Side-chain swaps in a minibinder against a Xaa-Pro dipeptidyl-peptidase domain protein

A proline set in a loop, with a phenylalanine just before it and a tyrosine shortly after, is the landmark of this binding site. The target is a Xaa-Pro dipeptidyl-peptidase C-terminal domain-containing protein from Actinomycetes, and the sequence used here may be one domain of it. The binder is a 67-residue miniprotein. Nothing here has been tested at the bench: the structures and all changes in binding are computed.

Target sequence: MFVTGQGWRYLPDWPPATTEHALYLHPHGRLDVAPPPSGAPPATFLADPERPTPVIGGPLLAPTGGYRNDTRLASRDDVLAFTGAALTQDLSVHGHPVVELEHSADNPNVDLFVRVSEVDPKGRSRNVSEAYRRLSDVGRPVKVELDPMAHRFRAGSRIRVLIAGSWFPRYARNLGTEEPTLMARQVKPATHSVHFGESRLVLPVH

Starting binder: GYKFEFKGYKYTHDFYDDFLDIYNKNDKLINTTQFIDKDDVELFKGENGKEEAEEFAKLLVDFLEKR

Structure prediction before any mutation:
Amino acid sequence: MFVTGQGWRYLPDWPPATTEHALYLHPHGRLDVAPPPSGAPPATFLADPERPTPVIGGPLLAPTGGYRNDTRLASRDDVLAFTGAALTQDLSVHGHPVVELEHSADNPNVDLFVRVSEVDPKGRSRNVSEAYRRLSDVGRPVKVELDPMAHRFRAGSRIRVLIAGSWFPRYARNLGTEEPTLMARQVKPATHSVHFGESRLVLPVH
Amino acid sequence: GYKFEFKGYKYTHDFYDDFLDIYNKNDKLINTTQFIDKDDVELFKGENGKEEAEEFAKLLVDFLEKR
């Protein structure tokens, strides 16, 4: 609790020493430290409220939660996956990853699920950190701060960003209409676009 | 909050919380759903709140059984 004249708290010694490690989203599902080439068409994905993206892993004390193999998410039509090159050395991350997206959609009522996963040398992917957001201003850049982590990505593994429009049933669906989610009798799908240029993952590296 | 059963699953919902929990017949938590839209939480508090929670829980069971 900060306390001076009117109020009060004490801040712990913060932040820990980290540097930003940025990985840009590239066409064809790649992540790279170099910015993407100009002119590529955006990556798109469908959020269909009748076929929501299912939960695999995450901060949930049920059988579908926890540290899980999420490899099959990358092959879904409703999920974008961006995977980096095999790391040449370990990368220790401490704090909140941030995903910044040049985003648009054809529906003002949309959600975003964003996850960072680690892909081992055998191609198996496991969740590391994630966040879920309901967007208020579709068509503007989106900044998503993921759950804080202390994670060591191993040399030989790859960093993966996953993006989806739902994460059901961990989060109640966005049905894409103006009605309250529970009462809506009709659904309105959304096509999301992620544009290349400034879209990137930023990791706090230690 | 509400407690009810459907197809051997037990459901709980707290009016003061934005979560709906599902337990199996052995009282193990098998799912938690968070409601992001606060208007959904208000629907649970309304005159039809129990019916809405039951309808949503049935949808969750059907979804979970297809996984």

The proline is the target's P169, and most of the site around it is also made of loops. Each design below is built from the best one so far, called the parent, and is compared with it. The first parent is the starting binder, which cannot be placed on the target with any confidence.

The first design carries T33S, and predicted affinity decreases. This swap in the binder's fourth strand keeps a hydroxyl but removes a methyl group. Neither version has a reliable pose, so contacts cannot explain the loss, though threonine's branched side chain generally suits a strand better than serine does. T33 stays.

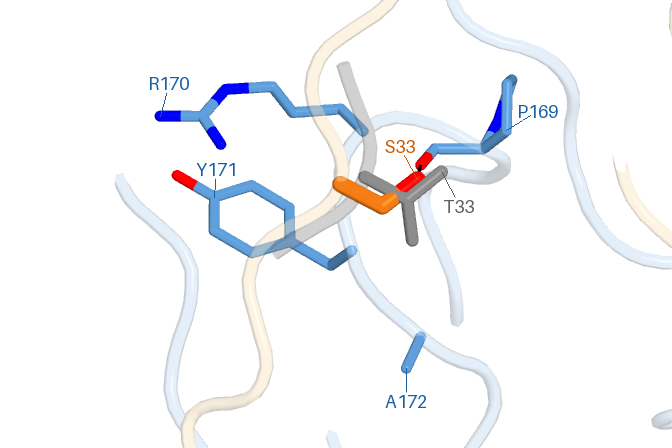
T33S near target residues P169, R170, Y171 and A172, with the old side chain gray, the new one orange and the target's residues blue. Here and below, any dashes link polar atoms that lie close in one sampled model; the text follows the consensus of the predictions, so the two can differ.

With N31Y+L43I, predicted affinity also decreases. A small amide in the fourth strand becomes an aromatic ring, while a leucine in the first helix becomes an isomer that is less at home in helices. The binder's placement is still uncertain, and the loss cannot be assigned to either swap. Both are dropped.

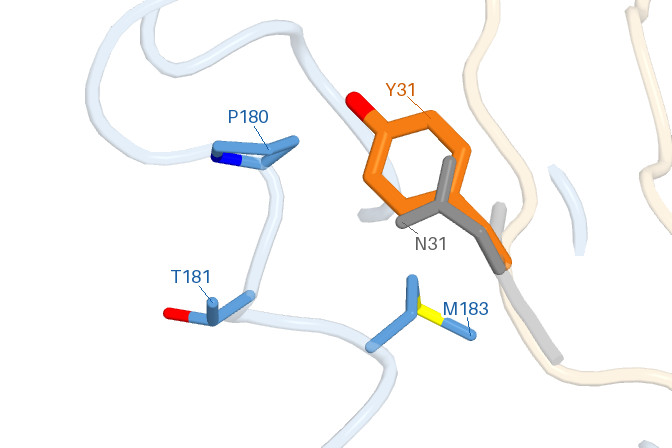
N31Y, with the old binder laid onto the new pose and target residues P180, T181 and M183 drawn.

L60D, in the binder's second helix, decreases predicted affinity. There are no dependable contacts to read before or after. Aspartate is costly to remove from water, so one possible reason is that a charge now occupies a position better served by a nonpolar group. The parent is unchanged.

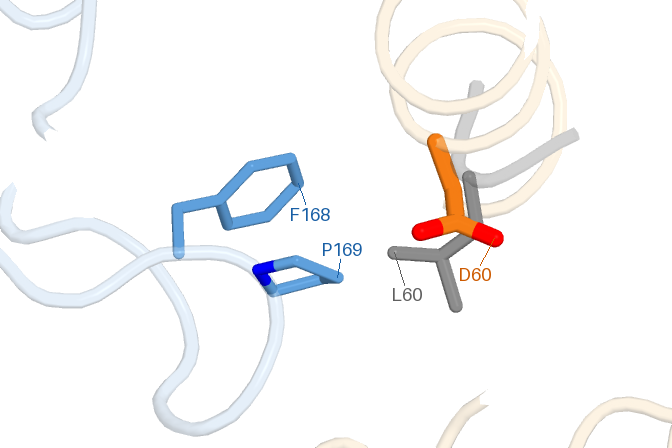
L60D with the target's F168 and P169.

L43D makes the same exchange in the first helix, and again predicted affinity decreases. The pose remains unresolved, leaving only general chemistry as a guide: aspartate offers less nonpolar surface than leucine and is a poorer helix former. The binder keeps L43.

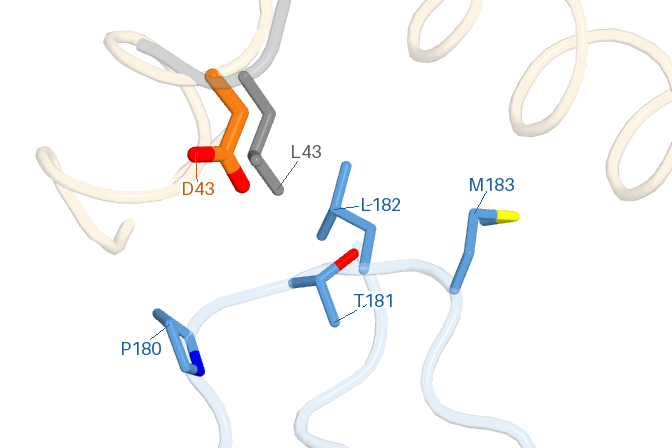
L43D with target residues P180, T181, L182 and M183.

Next comes D39Q, also in the first helix, and predicted affinity increases greatly. The binder now takes up a well-defined pose, with Q39 resting against the target's P180. Glutamine is both neutral and one methylene longer than aspartate. It may reach the proline ring more easily, steady the helix, or ease repulsion from the target's acidic E178 and E179, and this design alone cannot separate those explanations. It becomes the parent.

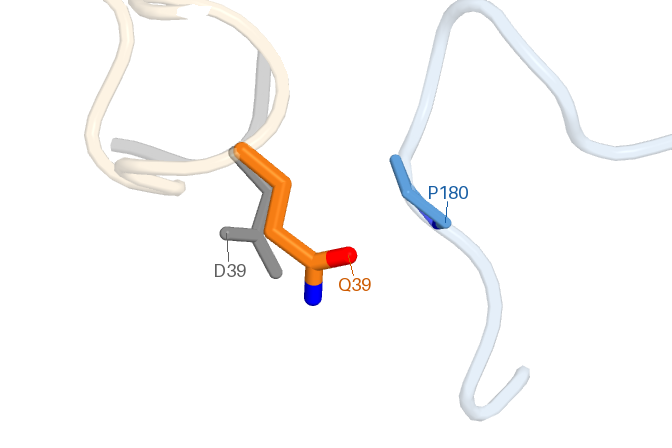
D39Q beside the target's P180.

On this parent, N31W brings a large decrease in predicted affinity. The binder's N31 lies against the target's P169, whereas with tryptophan there the complex no longer has a dependable arrangement. The likely reading is that an indole is too bulky for the place where the fourth strand meets the proline loop. N31 is retained.

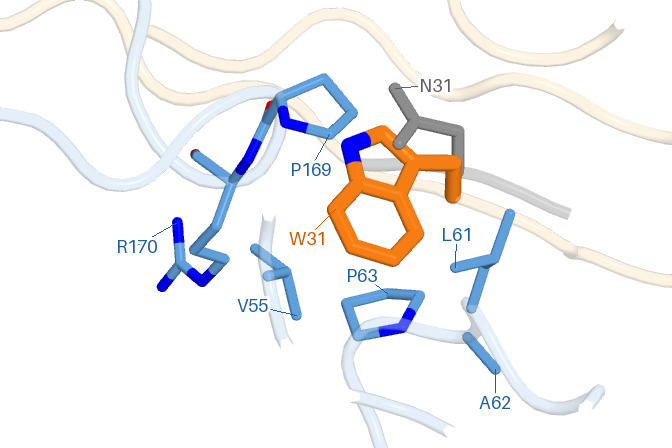
N31W among target residues V55, L61, A62, P63, P169 and R170.

R67Q changes the binder's C-terminal residue, and predicted affinity increases. The arginine donates a hydrogen bond to the backbone of the target's V55, but it also holds its positive charge close to the target's R72. Glutamine gives up that bond and only grazes the target's P54. Relief from repulsion appears to be worth more than the lost bond, a reminder to look at the charges around any attractive-looking contact. R67Q joins D39Q in the parent.

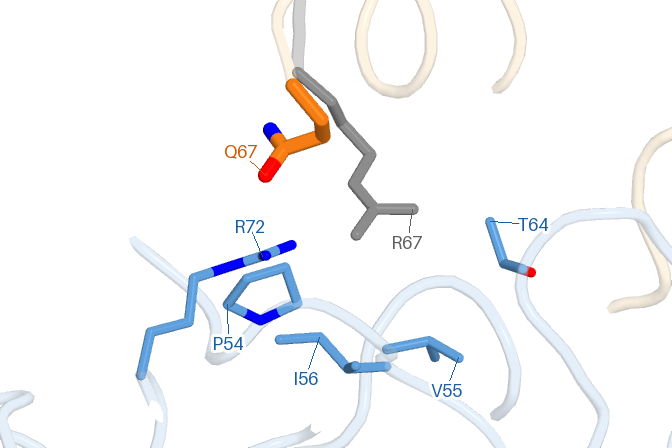
R67Q with target residues P54, V55, I56, T64 and R72.

L59E, in the second helix, leaves predicted affinity about where it was. The leucine has no consistent target contact in this parent, and the glutamate just brushes the target's R173. Opposite charges can attract, but so slight an encounter seems to offer no net benefit. The swap is not carried forward.

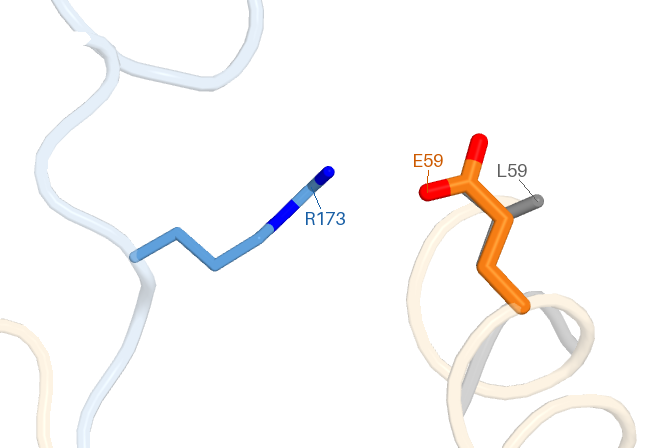
L59E near the target's R173.

When D37V is made in the loop before the first helix, predicted affinity decreases. The binder's D37 sits against the target's P180. Valine loses that contact and only skims the target's R134 and T181. Beside an arginine and a threonine, a carboxylate is probably a better partner than a side chain that can neither pair charges nor accept hydrogen bonds. D37 stays.

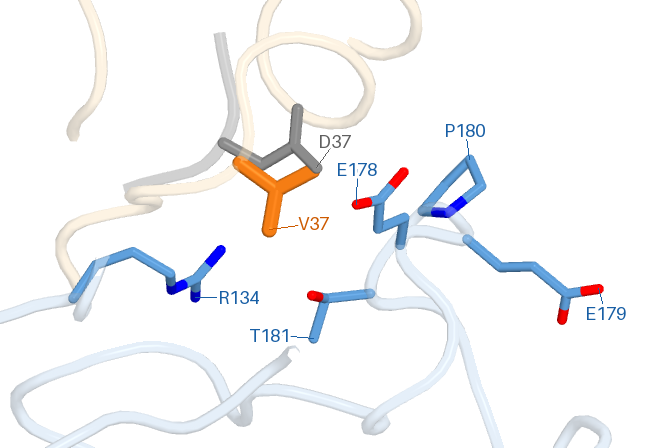
D37V with target residues R134, E178, E179, P180 and T181.

Q39E has little effect on predicted affinity. Glutamate leans on the target's P180 just as glutamine does. Nearby, the binder's D37 gains a salt bridge with the target's R134 and hydrogen bonds to the backbone and side chain of its T181, yet these bring no overall gain. The comparison helps to interpret D39Q: since a negative charge is tolerated here, aspartate's drawback is more likely its short reach or poor fit to a helix. The parent keeps Q39.

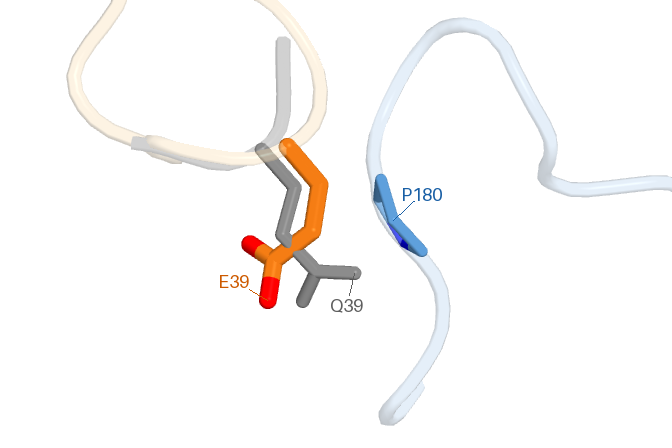
Q39E beside the target's P180.

The pair F44L+E52Y increases predicted affinity. In the first helix, leucine maintains the contact that phenylalanine makes with the target's L182. In the second, a glutamate with no lasting target contact becomes a tyrosine that lies against the target's L182 and M183, nonpolar side chains well matched to an aromatic ring.

The rest of the interface shifts too. The binder's F35 now meets the target's T181 and L182, and its L43 meets P180, while binder residues L29, T32 and T33 lose their packing against the target's L61, L60 and P169, respectively. Fuller coverage of the patch around L182 plausibly outweighs those losses, but neither swap can be credited alone. Both enter the parent.

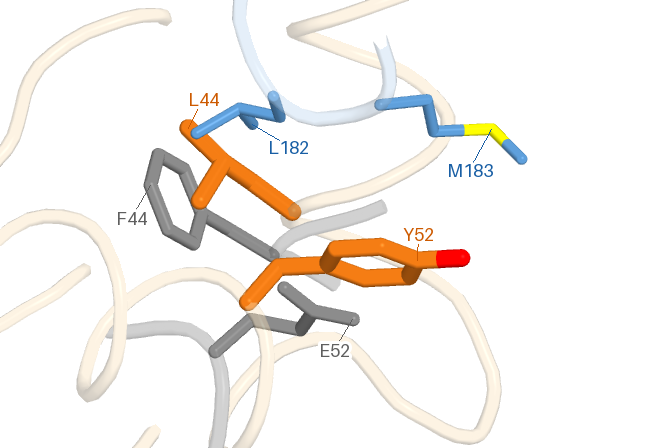
F44L+E52Y with the target's L182 and M183.

With L60W, predicted affinity decreases sharply. The binder's L60 touches both F168 and P169 of the target, and tryptophan, despite its size, keeps only P169. The binder's T33 regains its packing on that proline, without rescuing the design. A rigid double ring may keep the second helix from seating well against this loop. The swap is discarded.

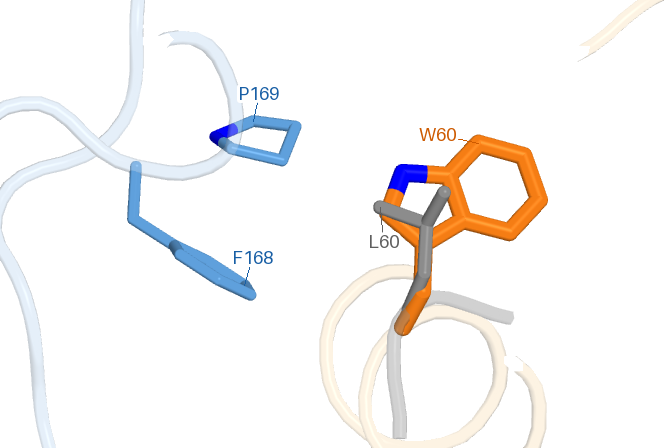
L60W with the target's F168 and P169.

D40L+F56M produces a steep decrease in predicted affinity. In the parent, D40 nestles against the target's P180, T181 and L182 and hydrogen bonds to the backbone of T181 and L182, while the binder's F56 spans the target's F168 and L182. After the swaps, no trustworthy pose remains. Leucine's side chain cannot accept hydrogen bonds from backbone amides, and methionine replaces a broad ring with a flexible chain. Either change or both could be responsible, and neither is kept.

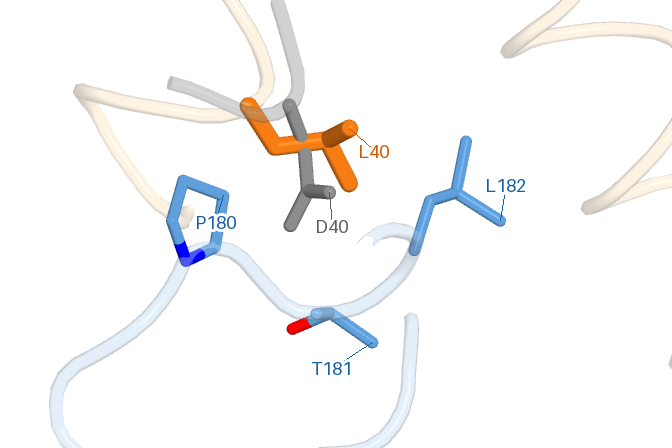
D40L with target residues P180, T181 and L182.

After Y52F, predicted affinity is essentially unchanged. Phenylalanine covers the target's L182 and M183 as tyrosine does, and the binder's N31 picks up a contact with the target's L61. The hydroxyl therefore looks dispensable, suggesting that whatever this position contributes comes from the ring. Y52 remains in the parent.

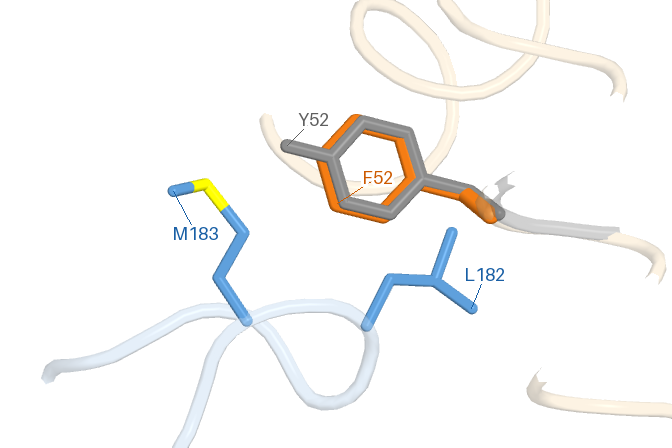
Y52F beside the target's L182 and M183.

T33W decreases predicted affinity by a wide margin. The binder's T33 hydrogen bonds to the backbone of the target's P169 and fits against its A172, while the tryptophan design cannot be placed reliably. The indole removes the hydroxyl and probably crowds the strand away from the loop. Serine also does worse here, albeit in the starting binder, so threonine's shape may matter along with its hydroxyl. T33 is kept.

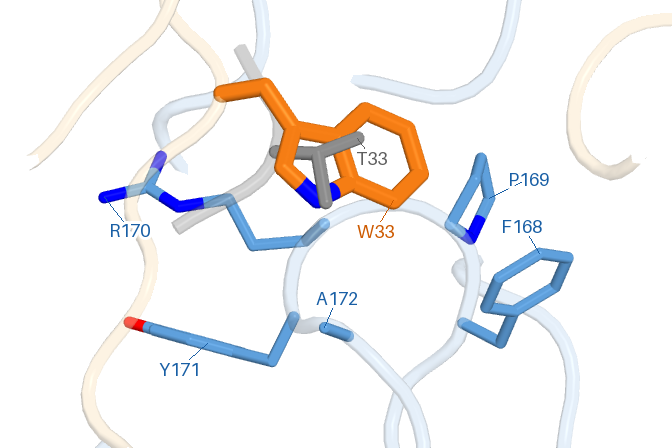
T33W with the target loop from F168 to A172.

Swapping in valine with L60V increases predicted affinity. The smaller side chain stays on the target's P169 and lets go of F168. Meanwhile the binder's T33 gains packing against the target's P169 and Y171, its F56 reaches A172, and its L59 loses contact with R173. Less bulk seems to let neighboring residues settle closer to the loop. Together with the losses for aspartate and tryptophan, this suggests a position suited to something both compact and nonpolar. This design becomes the parent.

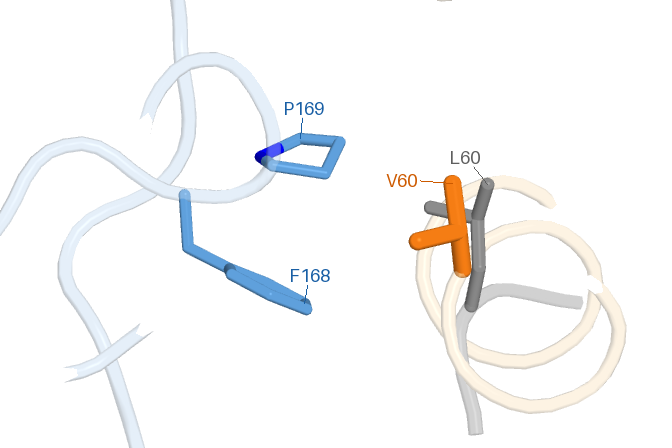
L60V with the target's F168 and P169.

T12I, in the binder's second strand, makes no appreciable difference to predicted affinity. Neither threonine nor isoleucine is in sustained contact with the target, and both are branched residues comfortable in a strand, which may be why the exchange is tolerated. The parent retains T12.

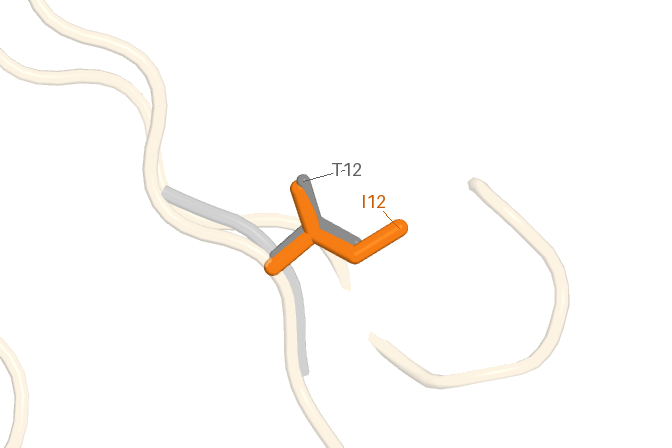
T12I, with no target residue close enough to be drawn.

The best design overall is the starting binder with D39Q+F44L+E52Y+L60V+R67Q. Its predicted affinity is far higher than that of the start, and its interface is modelled with confidence.

Final binder: GYKFEFKGYKYTHDFYDDFLDIYNKNDKLINTTQFIDKQDVELLKGENGKEYAEEFAKLVVDFLEKQ

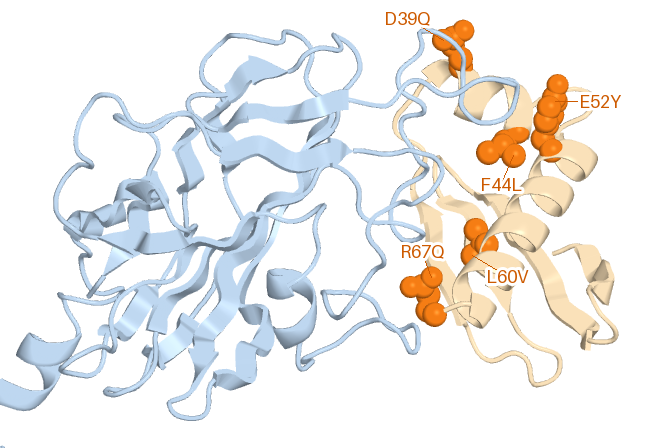
The whole final complex, with the target pale blue, the binder pale orange and the side chains that differ from the start as orange spheres.

The predictions favor a binder that holds two target loops at once, one around P169 and one around L182. Along the first, the binder's fourth strand pairs backbone to backbone, through Q34, with the target's R170 and A172. It does best with modest polar side chains beside that pairing: asparagine at 31 and a hydrogen-bonding threonine at 33. The binder's second helix covers the target's F168 and P169 with the nonpolar F56, L59, V60, F63 and L64, and compact valine is preferred at 60. At position 67, neutral glutamine is favored over arginine.

On the second loop, the favored arrangement has the binder's D40 bonded to the backbone of the target's T181 and L182, with glutamine or glutamate at binder position 39 reaching P180 and aspartate retained at 37. The binder's F35, L43, L44 and F56 surround the target's L182, joined by a ring at 52 that can be tyrosine or phenylalanine.

Within the binder, the predictions argue against tryptophan at 31, 33 or 60, aspartate at 39, 43 or 60, serine at 33, valine at 37, and the combination D40L+F56M. They also discourage a positive charge near the target's R72. Across this site, the models favor polar groups that meet exposed loop backbone and nonpolar side chains sized to the space available.